# Reading the interface of an antibody Fv against a bacterial SCP2 domain-containing protein

The target is an SCP2 domain-containing protein from Bacteria, and the binder is an antibody Fv, with heavy chain HC and light chain LC.

Target sequence: MSASDTRKQILETIDRLLADVPAFRRLRLVLQVTLRARGGDAPIWRVELPARKVVREPAPDARLYVEMAREEFNRLAGAGFHDWAESFQRGRVRVTGDSAVVRLLGEVGRRALARAPAGRTSRAGAG

Starting Fv: VH: QVQLQQSGPDVVRPGVSVKISCKGSGYNFNQSPMHWVKQSHAKSLEWIGVIDPAFAFAKYNQKFKGKAAITVDKSSSTAYLELARLTSEDSAIYYCASTQRKTALEYWGQGTSVTVSS VL: DIVLTQSPATLSVTPGDSVSLSCRASQTVLKDLHWYQQKSHESPRLLIKYVKTLESGIPSRFSGSGSGTDFTLSINSVETEDFGMYFCQQYDLGSWTFGAGTKLELK

Predicted starting complex, target first:
Amino acid sequence: MSASDTRKQILETIDRLLADVPAFRRLRLVLQVTLRARGGDAPIWRVELPARKVVREPAPDARLYVEMAREEFNRLAGAGFHDWAESFQRGRVRVTGDSAVVRLLGEVGRRALARAPAGRTSRAGAG
Amino acid sequence: QVQLQQSGPDVVRPGVSVKISCKGSGYNFNQSPMHWVKQSHAKSLEWIGVIDPAFAFAKYNQKFKGKAAITVDKSSSTAYLELARLTSEDSAIYYCASTQRKTALEYWGQGTSVTVSS
Amino acid sequence: DIVLTQSPATLSVTPGDSVSLSCRASQTVLKDLHWYQQKSHESPRLLIKYVKTLESGIPSRFSGSGSGTDFTLSINSVETEDFGMYFCQQYDLGSWTFGAGTKLELK
């Protein structure tokens, strides 16, 4: 998987998550995304919101750190918020950082899950 | 308690470089970004850059690219600011400042005076 | 490239006066606006974070307010230890910038 392909997948994921959870469009922050690969090396991505700027580099000013296995990211590519939330709840996507920001994201996410049963796009059948 | 201890004042000639140290203690140095800030004689503050010690990765204010180099030694919990090709405009007090993943600068070193004299 | 303009540059007061220090941003700033105090021959000290949250150990006579482009640091009943420089600072997506400061001094 090329760096260009990964950048495109991150951008597409952002767009889908913002469509599923419009409240996330108010986020203005830097995230660091780590996609763990075999061999212990992990590509690290700086993501700026709302600008959707994605660069392969560490983010010293990140307020959120999102970490998962590269295979889990690939599985969730094209998935909606419910699949991402399930992966987080099962510990496959790890979110850490500024505790106030993490708490806010958790609250917004829980509200979105409670209010969007018709917007739920199951990826389990799409495999 | 968090402490940031900087190296002492330097008086240097134009054209050389200087390297300032900042030793952090009382917190998890490797997980806390370290910032550098310049205070000129007009008392204005300018952000120079930040380093993430976990990755030894620094980002800079564009004004200081080519002038400043920020590095870290994780084993000694020390960050460094190197200033190259010094001129009189580089005469200032330089602060390190740390934060725990916040955008406010919570802890500050005591400052290091750099004087560039002919 | 957000520019912070602090006014006035110097504010001369008598202890007991209540004062307001202005910080105006060239673009909208959300919550990442902070205030620092710097007394003579000292390092800056964080006073107020995220517009209005008082840092631990800061006296309640200090308060912060504002939104958008206009922010204010207020000191209710200035004390002699309050004289010095006051800076606002913003963060936006990888960029930290400071205002030029307001000097609070004895009249």
């Amino acid at each position: 998987m090329s760096a260009s392909d990964t950048r495109k997948q991150i951008l597409e994921t952002i767009d889908r998550l913002l469509a599923d959870v419009p409240a996330f469009r108010r986020l203005r922050l830097v995230l660091q995304v780590t996609l763990r690969a075999r061999g212990g090396d992990a590509p690290i991505w700086r993501v700026e919101l709302p600008a959707r700027k994605v660069v392969r580099e560490p983010a010293p000013d990140a307020r959120l750190y999102v970490e998962m296995a590269r295979e889990e990211f690939n599985r969730l590519a094209g998935a909606g918020f419910h699949d991402w939330a399930e992966s987080f709840q099962r510990g496959r996507v790890r979110v850490t950082g500024d505790s106030a920001v993490v708490r806010l994201l958790g609250e917004v996410g829980r509200r979105a899950l409670a209010r969007a049963p018709a917007g739920r796009t199951s990826r389990a059948g799409a495999g | 308690q968090v402490q940031l201890q900087q190296s002492g004042p330097d008086v240097v000639r134009p054209g050389v470089s200087v390297k300032i140290s900042c030793k952090g203690s009382g917190y998890n140095f490797n997980q806390s970004p370290m910032h550098w800030v310049k205070q000129s004689h007009a008392k204005s503050l300018e952000w120079i850059g930040v380093i993430d010690p976990a990755f030894a990765f620094a980002k800079y204010n564009q004004k200081f690219k080519g002038k400043a180099a920020i590095t870290v030694d994780k084993s000694s919990s020390t960050a460094y600011l190197e200033l190259a090709r010094l001129t009189s405009e580089d005469s200032a007090i330089y602060y390190c400042a740390s934060t725990q993943r916040k955008t406010a600068l919570e802890y500050w070193g005591q400052g290091t005076s750099v004087t560039v004299s002919s | 490239d957000i520019v912070l303009t602090q006014s006035p540059a110097t504010l001369s007061v008598t202890p007991g006066d209540s004062v307001s220090l202005s910080c105006r941003a060239s673009q909208t700033v959300l919550k990442d606006l902070h205030w620092y105090q710097q007394k003579s021959h000292e390092s800056p000290r964080l006073l107020i974070k995220y517009v209005k949250t008082l840092e631990s150990g800061i006296p309640s006579r200090f308060s912060g307010s504002g939104s958008g482009t206009d922010f204010t640091l207020s000191i209710n009943s200035v004390e002699t230890e309050d004289f010095g420089m006051y800076f606002c600072q913003q963060y936006d997506l990888g960029s930290w910038t400071f205002g030029a400061g307001t000097k609070l001094e004895l009249k």

Numbering runs sequentially along each chain, so it won't match Kabat. Every structure here was modelled, and "binds better" or "binds worse" always means a computed prediction, never a measurement.

The site mixes charge and grease. Target residues E57, P58, P60 and D61 form an acidic, proline-rich loop that faced CDR-H2. R28 and R63 are basic and sat near acidic LC residues: D92 made a salt bridge with R28, and D32 made one with R63. Beyond them lie Y65 and G97, near CDR-H3, and the helix residues A100, V101 and L104. Each mutant below was built on the current lead, meaning the best design up to that point.

## CDR-H2 and the proline loop

The first mutant combined HC F55Y with HC R101L. F55 lay against target I44 and P58, while R101 hydrogen-bonded to Y65 and also touched G97. The pair is predicted to bind better than the start, so both mutations were carried forward. Y55 kept the I44 and P58 contacts. L101 lost its lasting contacts, but neighbouring HC K102 picked up a hydrogen bond to Y65, which may have offset the loss. The two mutations can't be separated here.

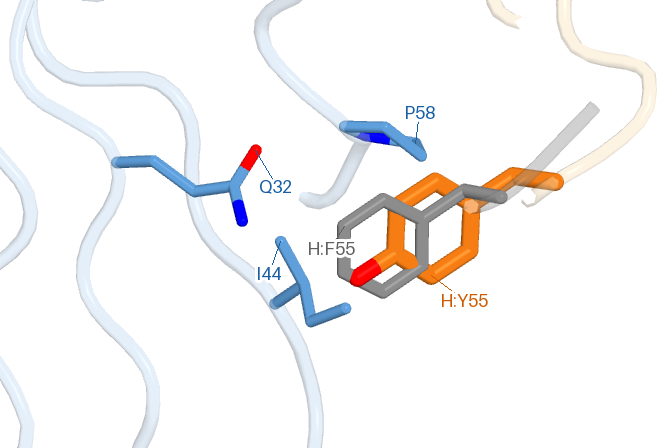
HC F55Y beside target Q32, I44 and P58, with the old side chain in gray, the new one in orange and target residues in blue. Each close-up shows one of several predicted models, with close polar atoms joined by dashes; the description keeps to bonds found in a majority of the models.

Next came HC F57Y alone. F57 rested on target E57, P58 and P60. This mutant is expected to be a weaker binder, and the current lead stayed put. Y57 held all three contacts and even added a hydrogen bond to E57, so the contacts don't explain the drop.

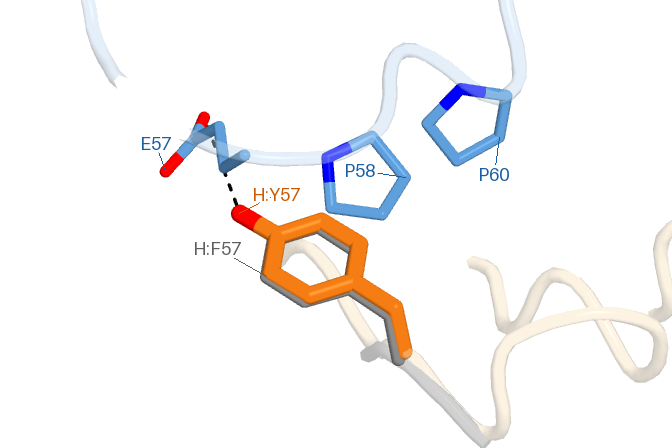
HC F57Y beside target E57, P58 and P60.

The same F57Y then returned with HC D52A, HC A54K and LC K31F. D52 touched P60, A54 touched nothing lasting, and LC K31 had a salt bridge with D98 but sat close to the like-charged R63. Predicted affinity rose, and all four mutations joined the current lead. A52 still met P60, K54 remained without a partner, and Y57 again bonded to E57. LC F31 now lay against L104, a greasy pairing that probably suits an aromatic ring better than a lysine. Since F57Y had done worse alone, its value seems to depend on its surroundings, and the gain belongs to the group.

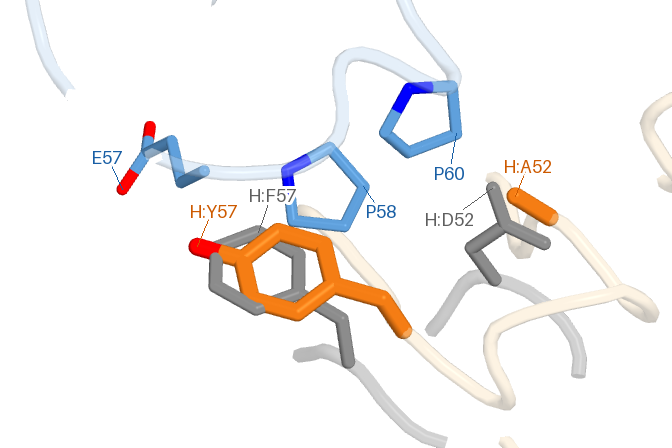
HC F57Y and HC D52A beside target E57, P58 and P60.

## The light-chain loops

A four-part mutant followed: HC Y55L, LC F31E, LC D92Y and LC L93M. In the current lead, Y55 touched I44 and P58, F31 touched L104, D92 held its salt bridge with R28, and L93 lay against R28 and L29. Predicted affinity fell by a large margin, and none of the four was kept. L55 held the old contacts and M93 covered L29 and E48, but E31 and Y92 found no lasting partner. Leaving R28 without its acidic partner is a plausible contributor, though four changes at once hide the culprit.

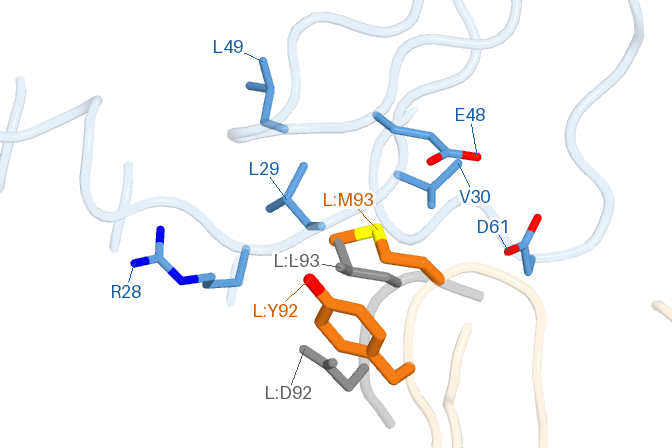
LC L93M and LC D92Y beside target R28, L29, V30, E48, L49 and D61.

LC Y50F and LC L93I were tried together next. Y50 hydrogen-bonded to D98, and L93 sat on R28 and L29 as before. The mutant is predicted to bind worse, and the current lead was unchanged. I93 actually spread its contacts to V30 and E48. F50 only grazed R63, and without a hydroxyl it could not keep the bond to D98, which may be the cost, although the pair wasn't split.

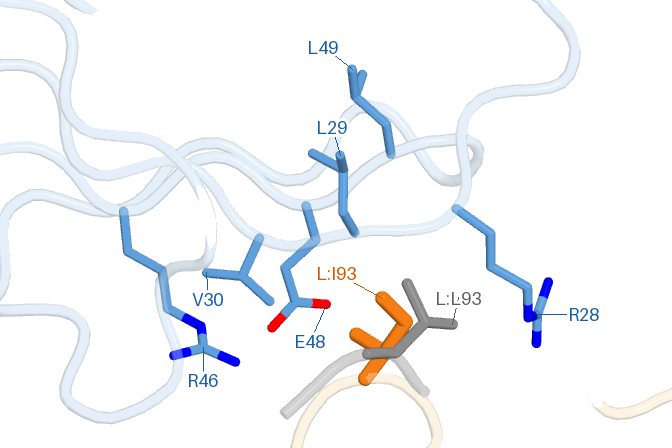
LC L93I beside target R28, L29, V30, R46, E48 and L49.

## Both chains around E57, R28 and Y65

HC Y57W was paired with LC D92E. Y57 was bonded to E57 and rested on P58 and P60, while D92 still bridged to R28. This one is expected to be a far weaker binder, and it was dropped. E92 preserved the salt bridge. W57 kept touching E57, P58 and P60 but lost the hydrogen bond, and nearby HC K59 let go of R46 and P60. The bulkier tryptophan may have disturbed that neighbour, but the mutant can't clear D92E of blame.

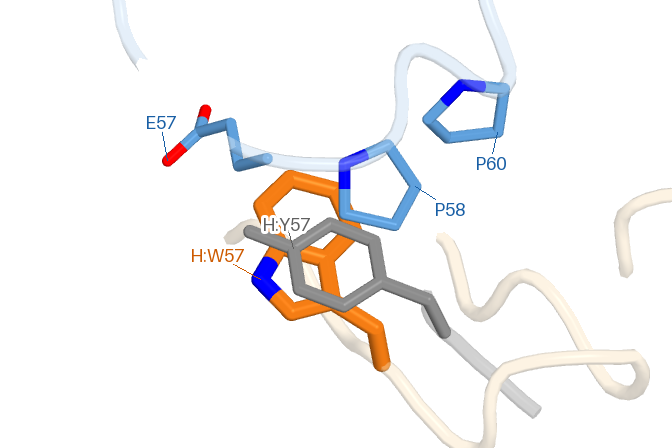
HC Y57W beside target E57, P58 and P60.

Another four-part mutant held HC P33T, HC L101R, HC K102R and LC Y91L. P33 made only slight contact with P60 and Y65, L101 now lay against Y65, and K102 had no lasting partner. LC Y91 hydrogen-bonded to the backbone of D61 and leaned on R63. The combination is predicted to bind worse, so the current lead carried on. T33 stayed marginal at P60, R101 made only a glancing contact with D98, and R102 gained a hydrogen bond to Y65. L91 still touched R63, but leucine's side chain cannot hydrogen-bond, so the link to D61 was lost. That may matter, though the blame is shared four ways.

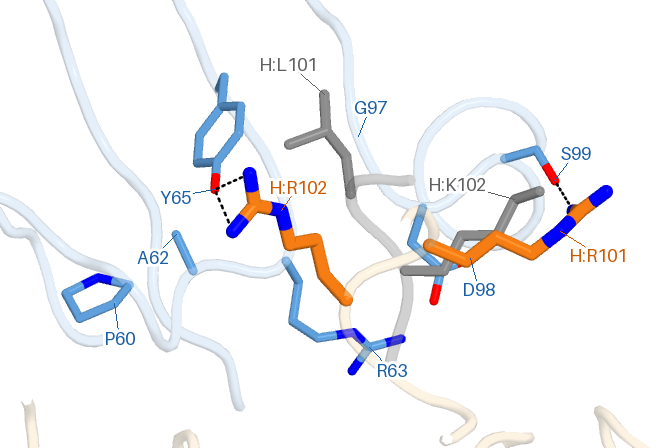
HC L101R and HC K102R beside target P60, A62, R63, Y65, G97, D98 and S99.

LC L93D was a single mutation, replacing the leucine that covered R28 and L29. Predicted affinity fell sharply, and L93 stayed. D93 lost both contacts and ended up near E48, where two negative charges likely repel. With only one change made, the fall can be pinned on this position.

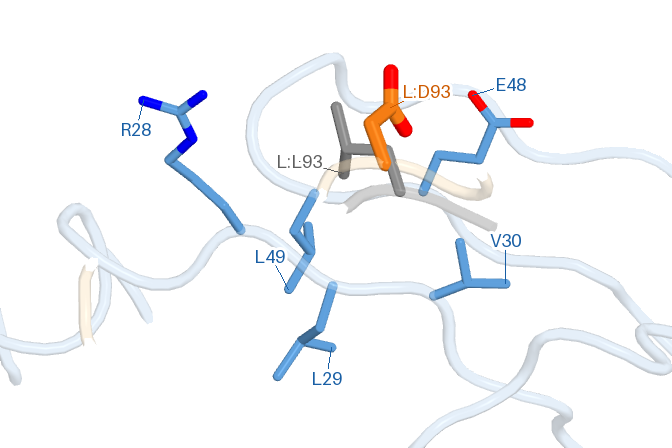
LC L93D beside target R28, L29, V30, E48 and L49.

## CDR-H3 and back to the proline loop

HC T103S was also tested alone. T103 sat against R63. The mutant is expected to be a stronger binder, and S103 became part of the current lead. S103 itself touched R63 and D98 only lightly, while LC F31 and LC Y50 both reached A100. The smaller serine may have let the light chain settle against that helix, though this is a guess from size alone.

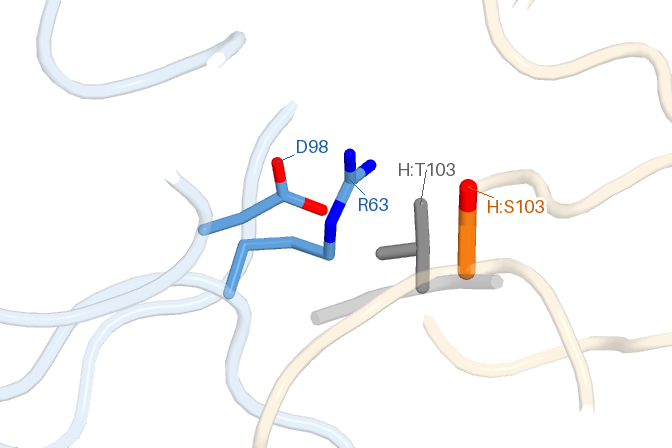
HC T103S beside target R63 and D98.

HC Y57K put a positive charge opposite target E57, where Y57 had offered a hydrogen bond as well as contact with P58 and P60. The result is predicted to bind worse, and Y57 was retained. K57 did form a salt bridge with E57 and kept both prolines. However, HC K59 gave up its own salt bridge with E57 and turned to D61 instead. Two lysines probably competed for one acid, so the new charge brought little that was new.

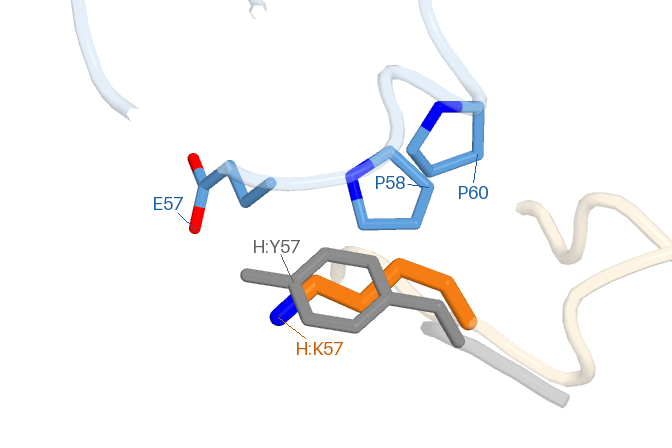
HC Y57K beside target E57, P58 and P60.

The following mutant carried HC I51V, HC Y57H, LC D32Y and LC Y91I. I51 made only minor contact with P60, Y57 held its E57 and proline contacts, D32 bridged to R63 despite sitting near the like-charged D98, and Y91 bonded to the D61 backbone. Predicted affinity dropped a long way, and the current lead stood. The model gave no trustworthy placement for this mutant, so its new contacts can't be read. Losing the negative charge opposite R63 is one possible reason among several.

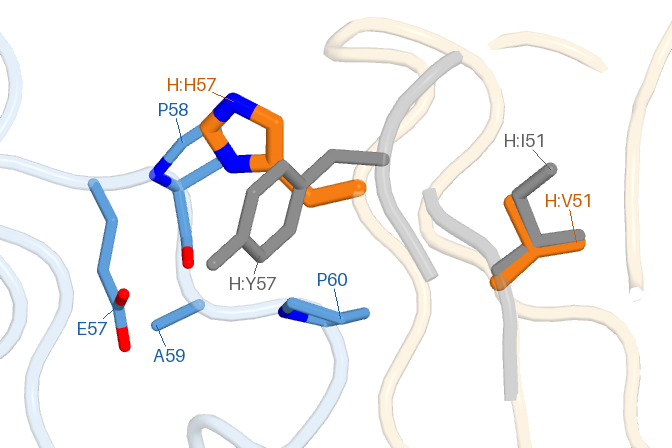
HC Y57H and HC I51V, laid onto the earlier design's pose, beside target E57, P58, A59 and P60.

HC V50I came with a second try of LC Y50F. V50 touched P60, and LC Y50 bonded to D98 and lay on A100. This mutant is expected to be a weaker binder and was not adopted. I50 still met P60, but F50 had no lasting contact and LC F31 drew away from A100. As before, the missing hydroxyl at LC 50 is a reasonable suspect, with V50I not excluded.

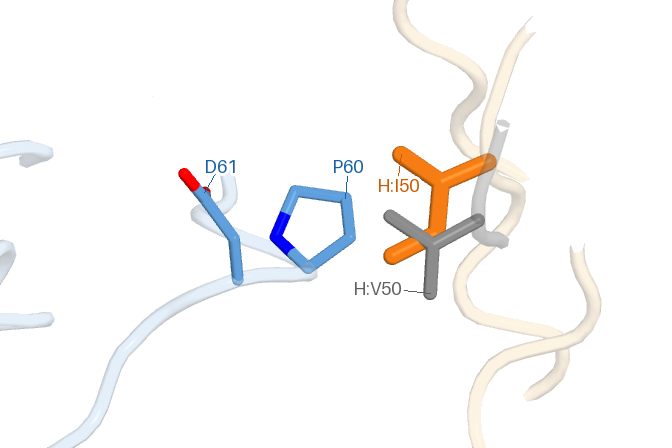
HC V50I beside target P60 and D61.

HC L101R and LC D32H were then combined. L101 touched Y65 and G97, and D32 held R63. Predicted affinity fell heavily, leaving the current lead in place. Again the placement was too uncertain to compare contacts. Histidine cannot supply the negative charge that R63 had been paired with, which is the likeliest chemical problem.

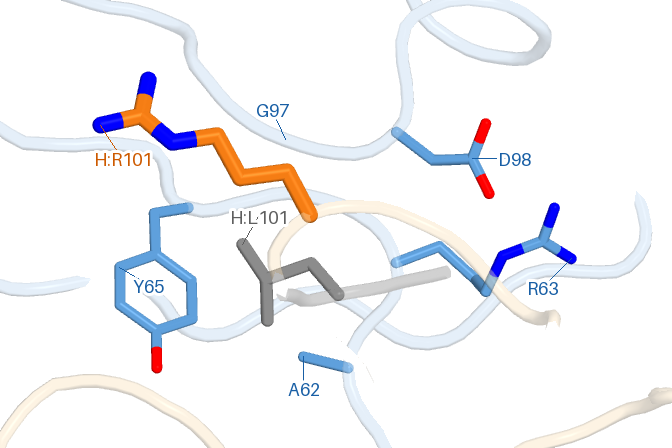
HC L101R, laid onto the earlier design's pose, beside target A62, R63, Y65, G97 and D98.

HC L101R was also made by itself on that same lead. This time the predicted affinity was about level, so L101 was kept. R101 still touched Y65 and G97 and added a hydrogen bond to T96, a modest exchange of grease for polarity. Set beside the previous mutant, this points to LC D32H as the source of that heavy loss.

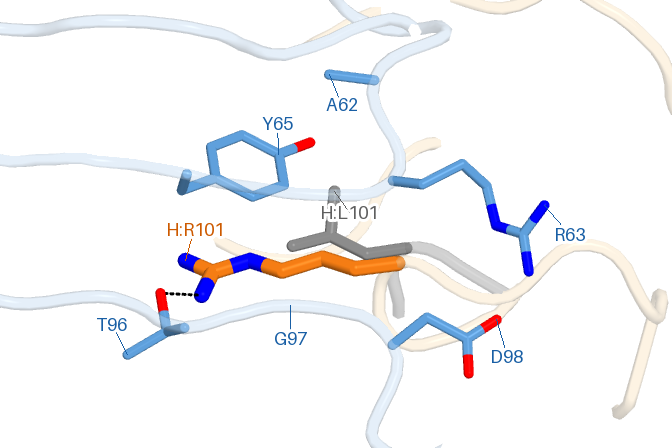
HC L101R beside target A62, R63, Y65, T96, G97 and D98.

## The final interface and what this target wants

The overall best design was therefore the lead carrying HC D52A, A54K, F55Y, F57Y, R101L and T103S plus LC K31F. It is predicted to bind far better than the start.

Final Fv: VH: QVQLQQSGPDVVRPGVSVKISCKGSGYNFNQSPMHWVKQSHAKSLEWIGVIAPKYAYAKYNQKFKGKAAITVDKSSSTAYLELARLTSEDSAIYYCASTQLKSALEYWGQGTSVTVSS VL: DIVLTQSPATLSVTPGDSVSLSCRASQTVLFDLHWYQQKSHESPRLLIKYVKTLESGIPSRFSGSGSGTDFTLSINSVETEDFGMYFCQQYDLGSWTFGAGTKLELK

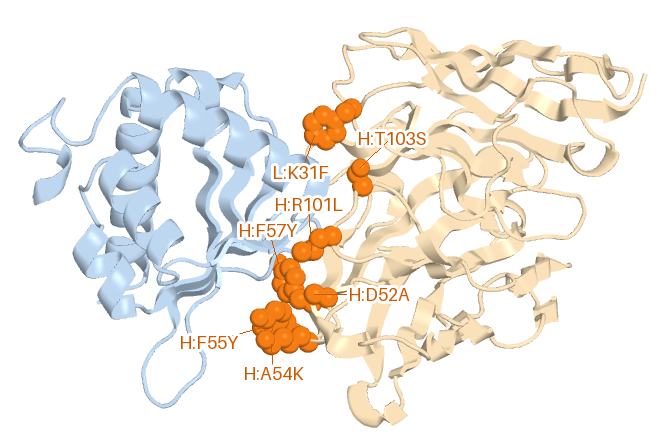
The whole final complex, with the target in pale blue, the binder in pale orange and the side chains that differ from the start as orange spheres.

The predictions favor a negative charge at LC 32, facing target R63. LC D92 plays the same part for R28, but it was only changed alongside other residues, so its weight is less certain. LC 93 wants an uncharged, greasy side chain: aspartate was clearly bad beside E48, while isoleucine and methionine appeared only in mixed mutants that did worse.

Against the proline loop, tyrosine at HC 57 suits the final design, and lysine there was worse. Tryptophan and histidine also failed, but in company, and tyrosine itself did worse than phenylalanine in the earlier lead. HC Y55 covers I44 and P58, and HC K59 pairs with E57, though K59 was never varied. Near the helix, LC F31 fits A100, V101 and L104, and LC Y50 is best left with its hydroxyl, since both losses with phenylalanine came in pairs. HC 103 favors the small serine, and HC 101 accepts leucine or arginine about equally. Above all, avoid placing acid near E48 or removing it from R63.